Student: Which surface of the target does this minibinder cover?

Tutor: It covers a patch of beta strands and neighbouring loops on 2-amino-4-hydroxy-6-hydroxymethyldihydropteridine pyrophosphokinase, from an unclassified Porphyromonas. All structures and effects on binding here are computed by a model, not measured.

Student: The target sequence is: MTLRANGIHWMVLTIGSNTDAPRHVAYVERALGEHFSVCKATQPVQTAPIDFPYASADFTNIVLVAKTTLSQNEVYTILKQLETDCGRTPQSRQIHPELVPMDLDLIVWDGEVCKPRDLTRPYVQSGLAALGVEITDEH

The 64-residue binder starts as: MEFVFHIDGLTEEEKEYAVSAIESPPDHTVIFDLSGLTEESRSFFNVAFFLALDRGIKIILRRK

Folding the sequences together gives this model.
Amino acid sequence: MTLRANGIHWMVLTIGSNTDAPRHVAYVERALGEHFSVCKATQPVQTAPIDFPYASADFTNIVLVAKTTLSQNEVYTILKQLETDCGRTPQSRQIHPELVPMDLDLIVWDGEVCKPRDLTRPYVQSGLAALGVEITDEH
Amino acid sequence: MEFVFHIDGLTEEEKEYAVSAIESPPDHTVIFDLSGLTEESRSFFNVAFFLALDRGIKIILRRK
């Protein structure tokens, strides 16, 4: 193998927004492409809120597979900054908990499931399948 | 048609075979068995995974 792949990580990210979603999703998609190498991404889909205790608008969701040379913690830092850029802050969560301008999640990192509950959600499974990927604990 | 790859402990010859199988027509399903995945084998798994992803081959990752 002539190309060294040390330090290259792959990940599954999800995008969610129920507030001004076209603008926030466009911003985040651009920023993710600047920070990471996005390999594949689904079309945006509208979903009803899942495990969300507030009456709210539907979510726009995207599932994407990306790679990076950054550490997992650096990825978390970037995702949190992008959420903040869209207006999701501790204060906004207290004042307007039903409004989610941006929710960025790291679902899978190098084959390890970071958020097992999220992975089981229908839109995540459907999104991964649309990208040609299935992740299972079974044999 | 399905190809199953156990990622741990591959020799360089086995890695070349895996790449060749992923690139071979006709398209097929590739199953990566990640039981026993180590830091050493992760770099090859990532290469093989992205090669399959780029070809549009259906990928199944088995974690256990």

How do they meet?

Tutor: The binder's second helix sets F45, F49 and F50 against target W10. Its third strand makes backbone hydrogen bonds with target G132, E134 and T136. This starting design is our first reference, the best design so far, on which mutations are made and judged.

Student: What happens with binder mutations F to Q at position 50, L to G at position 61 and K to E at position 64?

Tutor: The design is predicted to bind far worse, so the reference stays. Binder F50 lies against target W10, C39 and K67, and binder L61 against target W10 and I135, while the binder's terminal K64 is peripheral. The mutant cannot be placed reliably. Losing two hydrophobic side chains is a plausible cause, though no mutation is isolated.

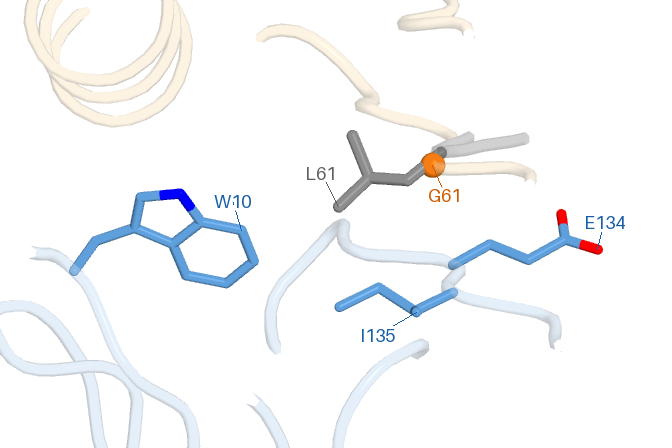
L to G at binder position 61 near target W10, E134 and I135, with the old side chain gray, the new residue orange and target residues blue. In every panel, a dashed line is a polar contact in that particular model; the text counts only contacts that most of the models share.

Student: And F to Y at position 50 with L to R at position 61?

Tutor: That pair is predicted to be strongly deleterious and is dropped. No dependable complex emerges, so the new contacts are unknown. Tyrosine adds a hydroxyl, and arginine brings a charge where leucine meets target W10 and I135. Either could suit this nonpolar patch poorly.

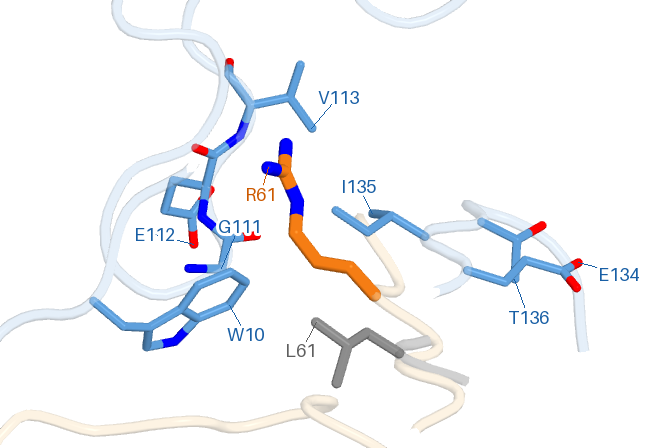
L to R at binder position 61, overlaid on the reference pose, near target W10, V113 and I135.

Student: What about F to V at position 45, F to V at position 49 and L to N at position 61?

Tutor: They are predicted to diminish binding greatly, and none is kept. All three original side chains touch target W10, and binder F49 also reaches target V65 and V133. The mutant's placement is uncertain, but two short valines and a polar asparagine probably cover that tryptophan badly.

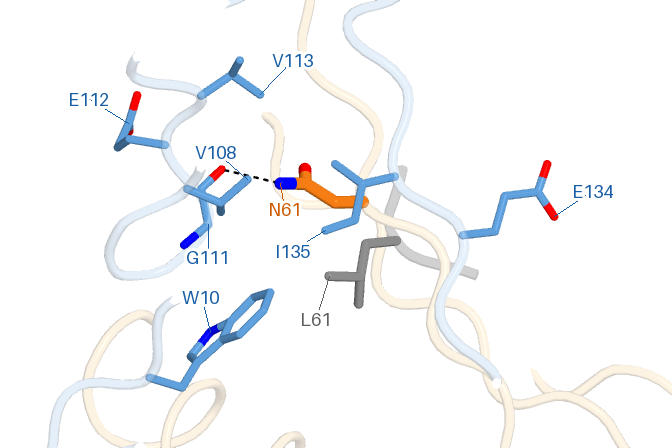
L to N at binder position 61, with target W10, V113 and I135.

Student: How does F to Q at position 49 fare with L to A at position 53?

Tutor: This design is predicted to bind much more weakly, leaving the reference unchanged. These helix positions originally share target V65, with binder L53 also resting on target K40. There is no trustworthy new arrangement to inspect, but a polar glutamine and a small alanine presumably give up too much hydrophobic contact.

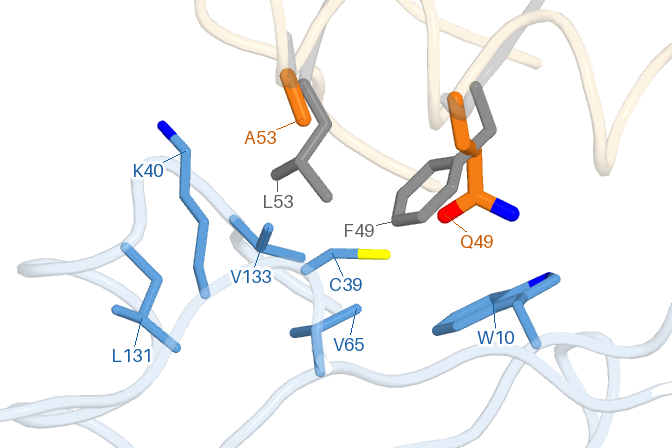
F to Q at binder position 49 and L to A at position 53, overlaid on the reference pose, with target W10, K40, V65 and V133.

Student: Suppose we take L to N at position 34, F to L at position 45 and I to Y at position 60?

Tutor: The modelled interface deteriorates sharply, and the set is discarded. In the reference, the binder's loop residue L34 grazes target G111, its F45 meets target W10, and its I60 lies along target E134. Removing an aromatic partner of the tryptophan may matter, but without a reliable complex the cause stays open.

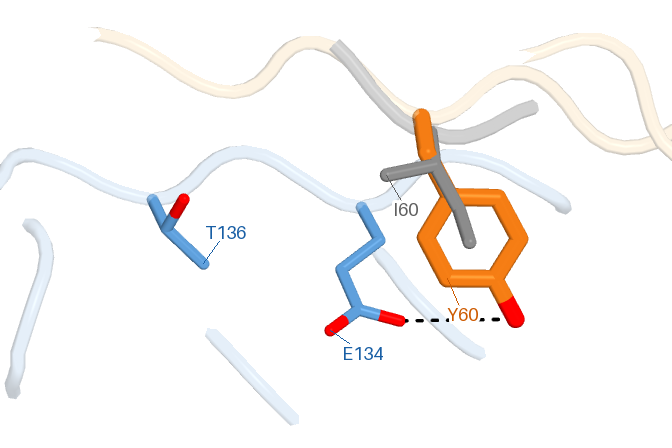
I to Y at binder position 60, beside target E134 and T136.

Student: What about V to E at position 47 and F to L at position 50?

Tutor: Together they are predicted to boost binding greatly, and this becomes the reference. Binder V47 only brushes target A5, whereas E47 lies against target L3 and R4 and hydrogen bonds to the latter's backbone. Binder L50 keeps target W10 and K67, exchanging C39 for I8. Nearby, binder N46 gains packing with target W10 and D110, and binder F45 with target G111, although binder F49 loses target V65. The smaller leucine may let the helix settle while glutamate engages the target's N-terminal segment, but their shares are not separated.

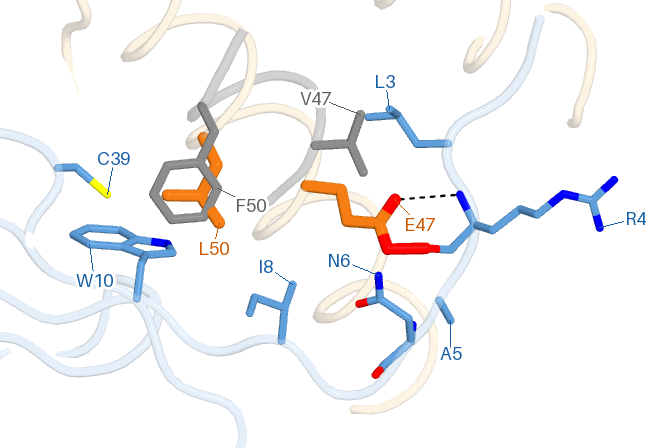
F to L at binder position 50 and V to E at position 47, with target L3, R4, I8 and W10.

Student: And R to N at position 62 with K to R at position 64?

Tutor: The pair is predicted to be neutral and is not carried forward. Binder R62 touches target E138 and H139, while N62 meets target T136 and hydrogen bonds to the backbone of target E138, perhaps an even trade. Either residue at binder position 64 only skims the target's tail.

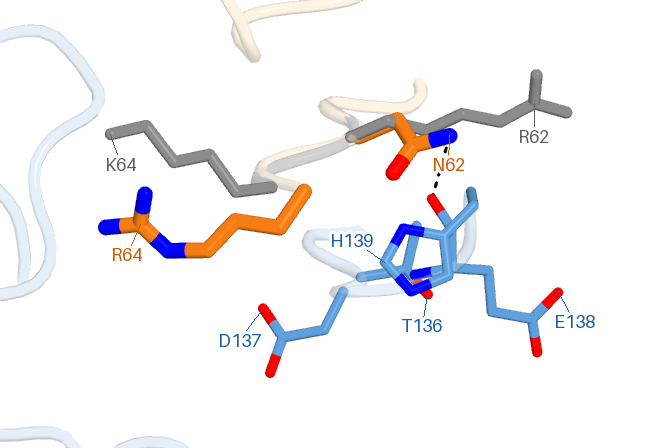
R to N at binder position 62 and K to R at position 64, near target T136, D137, E138 and H139.

Student: What comes of H to Y at position 6, K to R at position 15 and A to M at position 48?

Tutor: Predicted binding is about the same, so the reference holds. Binder A48 has a marginal contact with target L3, and none of the new side chains steadily touches the target, which probably explains the tolerance.

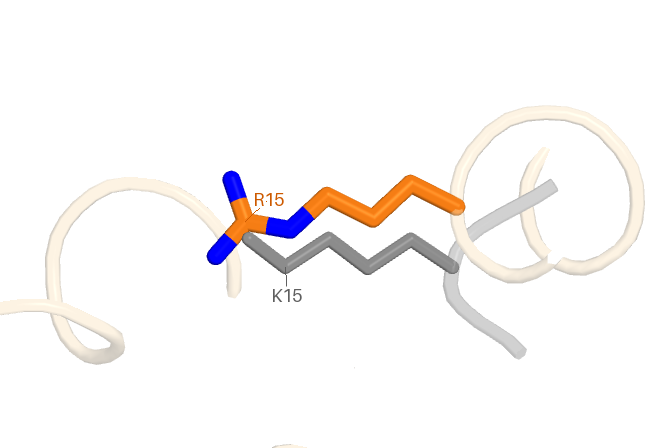
K to R at binder position 15, with no target residue close enough to draw.

Student: How about E to Y at position 16, E to A at position 47 and G to A at position 56?

Tutor: This is predicted to be neutral too, and the reference stays. Binder A47 touches target L3, R4 and A5 without glutamate's hydrogen bond, while binder positions 16 and 56 remain marginal. Binder E12 and S43 gain hydrogen bonds to target T2 and A5, and binder N46 loses its bond to target I8. Glutamate therefore seems replaceable, possibly because other contacts compensate.

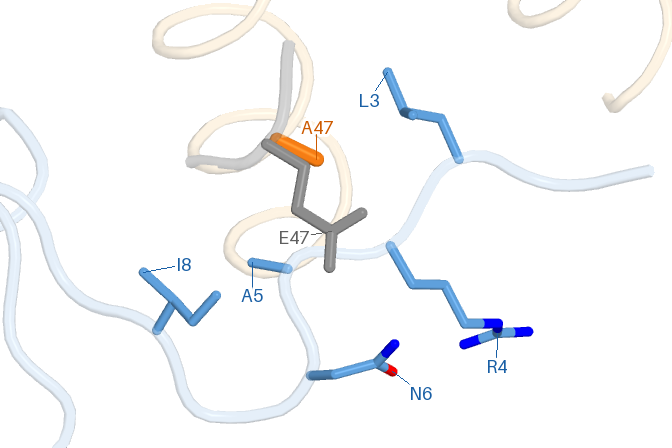
E to A at binder position 47, with target L3, R4 and A5.

Student: What about S to A at position 43, F to W at position 49 and R to F at position 63?

Tutor: The design is predicted to bind far worse and is set aside. Binder R63 normally lies against target V113 and I135 and forms a salt bridge with target D137, which phenylalanine cannot make. Tryptophan may also crowd target W10 and V133, whereas binder S43 has little contact to lose. These are inferences, since the mutant has no convincing placement.

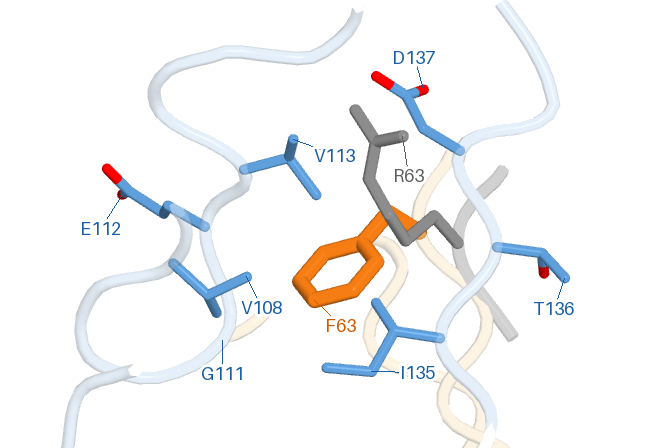
R to F at binder position 63, near target V113, I135 and D137.

Student: And F to I at position 45, N to Q at position 46 and E to M at position 47?

Tutor: They are predicted to be severely deleterious, so none is retained. Binder N46 hydrogen bonds to target W10, D110 and the I8 backbone, and a longer glutamine might spoil that geometry. The ring against target W10 and the glutamate bonded to target R4 also disappear. The new complex is too uncertain to distinguish these explanations.

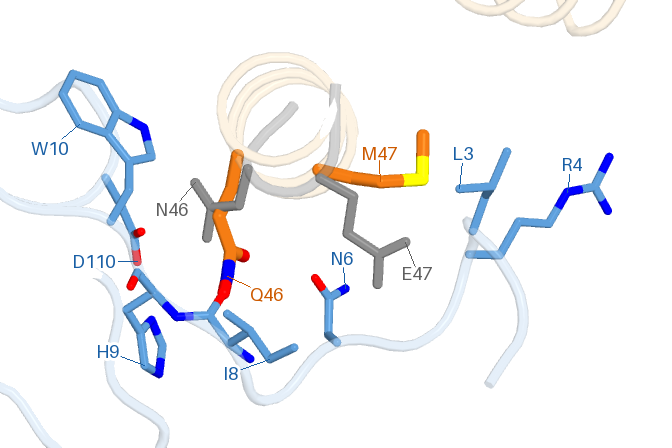
N to Q at binder position 46 and E to M at position 47, with target R4, I8, W10 and D110.

Student: What happens with I to M at position 7, S to Q at position 43 and K to R at position 64?

Tutor: This design is predicted to bind more tightly and becomes the reference. Binder R64 now rests against target E138, a reasonable match for an acidic tail. Binder Q43 grazes target R4 instead of A5, binder M7 makes no steady contact, and binder R42 loses its packing with target D110. The same mutation at position 64 appears in an earlier neutral pair, so it cannot simply take the credit.

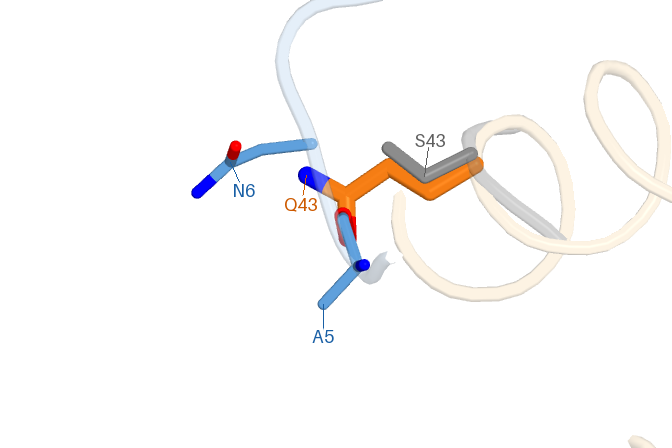
S to Q at binder position 43, near target A5 and N6.

Student: How do L to F at position 34, Q to R at position 43 and F to Y at position 44 fare?

Tutor: The modelled interface deteriorates, and the reference is kept. Binder F34 only skims target G111 and E112, and the other two make no steady contact. Binder R42 regains packing with target D110, but binder R63 loses target I135, so the cost may be indirect.

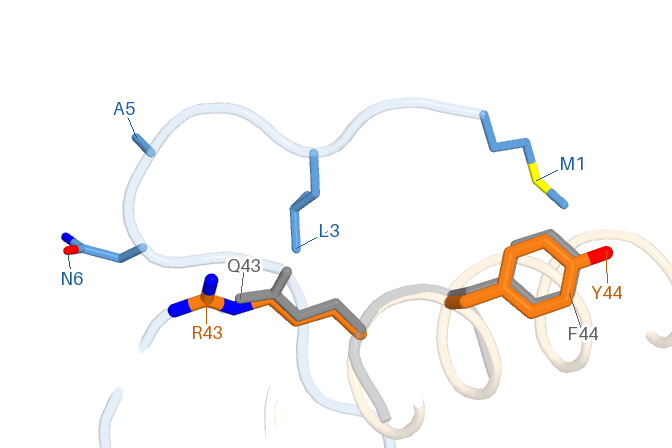
Q to R at binder position 43 and F to Y at position 44, with target M1, L3, A5 and N6.

Student: And T to D at position 38, R to L at position 55 and R to N at position 62?

Tutor: They are predicted to diminish binding and are not adopted. Binder N62 replaces a faint contact with target T136 by a hydrogen bond to the backbone of target E138, and the other positions have no steady partner. The contacts do not explain the loss. All three make the binder more negative, which might be unhelpful near the target's acidic residues.

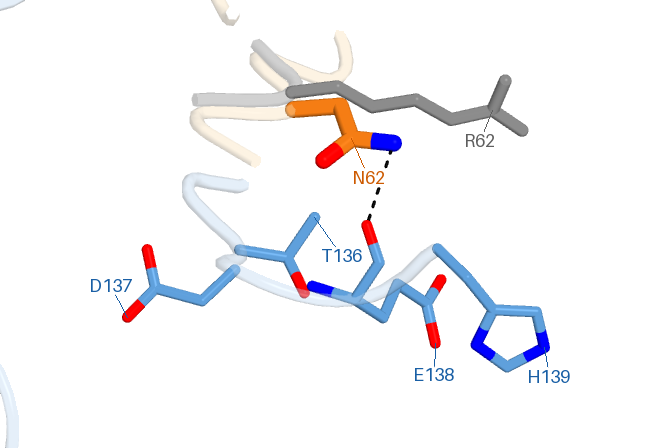
R to N at binder position 62, beside target T136, D137, E138 and H139.

Student: What about E to K at position 23, E to A at position 47 and R to K at position 64?

Tutor: The combination is predicted to be neutral, so the reference stands. Binder A47 reaches target R4 and A5 as well as L3, and binder E12 and Q43 gain hydrogen bonds to that segment. Against this, binder position 64 loses target E138, binder L50 loses target I8, and binder K15 approaches the like-charged target R4. Binder K23 has no steady contact. Gains and losses may cancel.

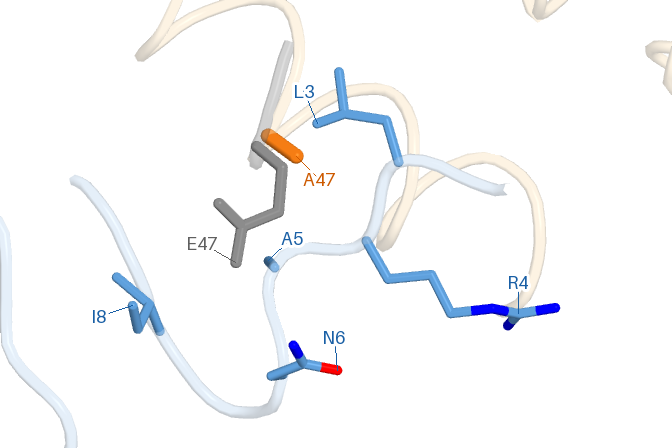
E to A at binder position 47, near target L3, R4, A5 and I8.

Student: Suppose we take E to Y at position 47, G to Y at position 56 and I to L at position 59?

Tutor: That design is predicted to bind far more weakly and is dropped. Its placement is unreliable. Tyrosines add bulk near target L3 and K40, and losing glycine may strain the binder's loop. Binder I59 bonds through its backbone to target G132 and E134, and leucine could support that strand less well.

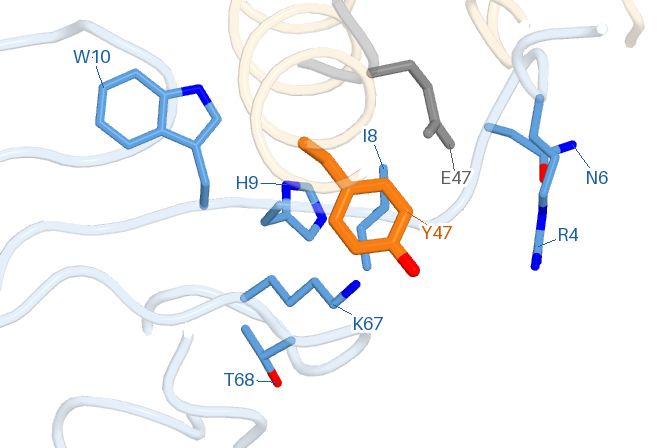
E to Y at binder position 47, overlaid on the reference pose, with target R4, N6 and I8.

Student: And M to G at position 1 with S to N at position 24?

Tutor: The pair is predicted to be deleterious, and neither is kept. These binder loop positions have no steady target contact before or after, so the contacts offer no explanation.

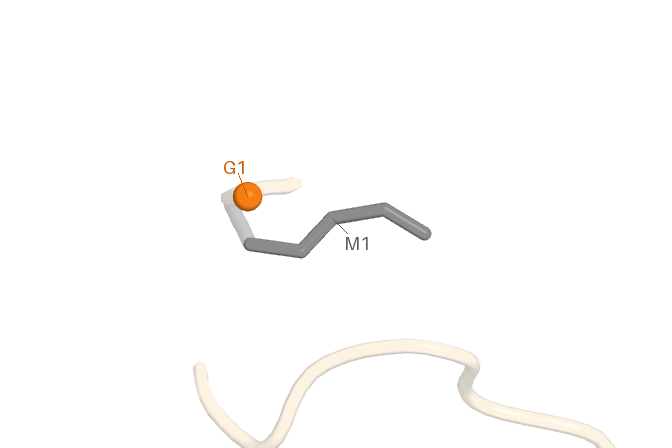
M to G at binder position 1, with no target residue near enough to show.

Student: What comes of V to I at position 19, Q to H at position 43 and F to V at position 44?

Tutor: The design is predicted to bind worse, and the reference remains. Binder position 43 loses its light touch on target R4, none of the new residues holds a target contact, and binder R42 regains packing with target D110. That hardly explains the result, though valine might destabilize the second helix.

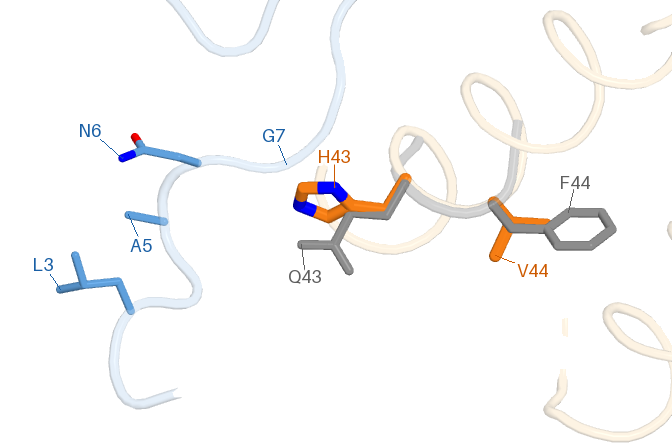
Q to H at binder position 43 and F to V at position 44, with target L3, A5, N6 and G7.

Student: How about E to A at position 23, Q to E at position 43 and L to F at position 61?

Tutor: The modelled interface deteriorates greatly, so these are left out. Binder F61 still touches target W10 and I135 but loses its backbone bond to target T136. Binder R63 loses its own bond there and its packing with target V113 and I135, although binder F49 regains target V65. Binder A23 and E43 lack steady contacts. The larger ring may pry the strand's end away, though it is not tested alone.

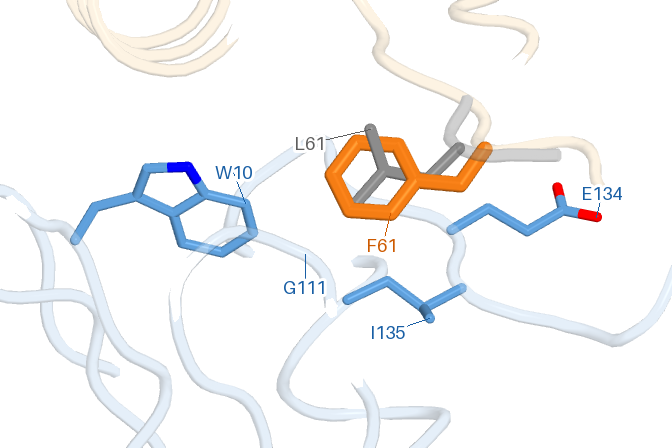
L to F at binder position 61, with target W10, G111, E134 and I135.

Student: Which design is best overall?

Tutor: The current reference, which is predicted to bind far better than the start. It carries I to M at position 7, S to Q at position 43, V to E at position 47, F to L at position 50 and K to R at position 64.

Its sequence is: MEFVFHMDGLTEEEKEYAVSAIESPPDHTVIFDLSGLTEESRQFFNEAFLLALDRGIKIILRRR

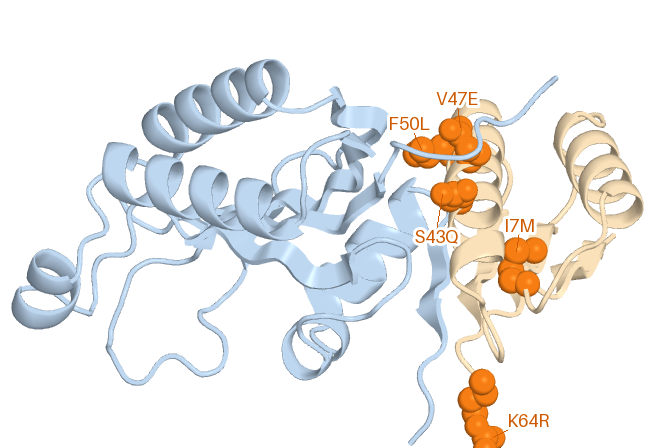
The whole final complex, with the target pale blue, the binder pale orange and side chains that differ from the start as orange spheres.

Student: So what does this target want from a binder?

Tutor: The predictions favor a fitted hydrophobic cover around target W10, made by binder F45, F49, L50 and L61, with binder L53 extending it to target V65 and binder N46 supplying short polar links. They also favor backbone pairing from binder I59, L61 and R63 to target G132, E134 and T136, with that arginine bridging to target E112 and D137. At the rim, binder position 47 accepts glutamate or alanine, and arginine at binder position 64 sits comfortably by the acidic tail.

Because the mutations come in groups, individual preferences remain inferences. Still, the predictions argue against small or polar residues in the hydrophobic core, larger rings at binder positions 49 and 61, and giving up binder N46 or R63.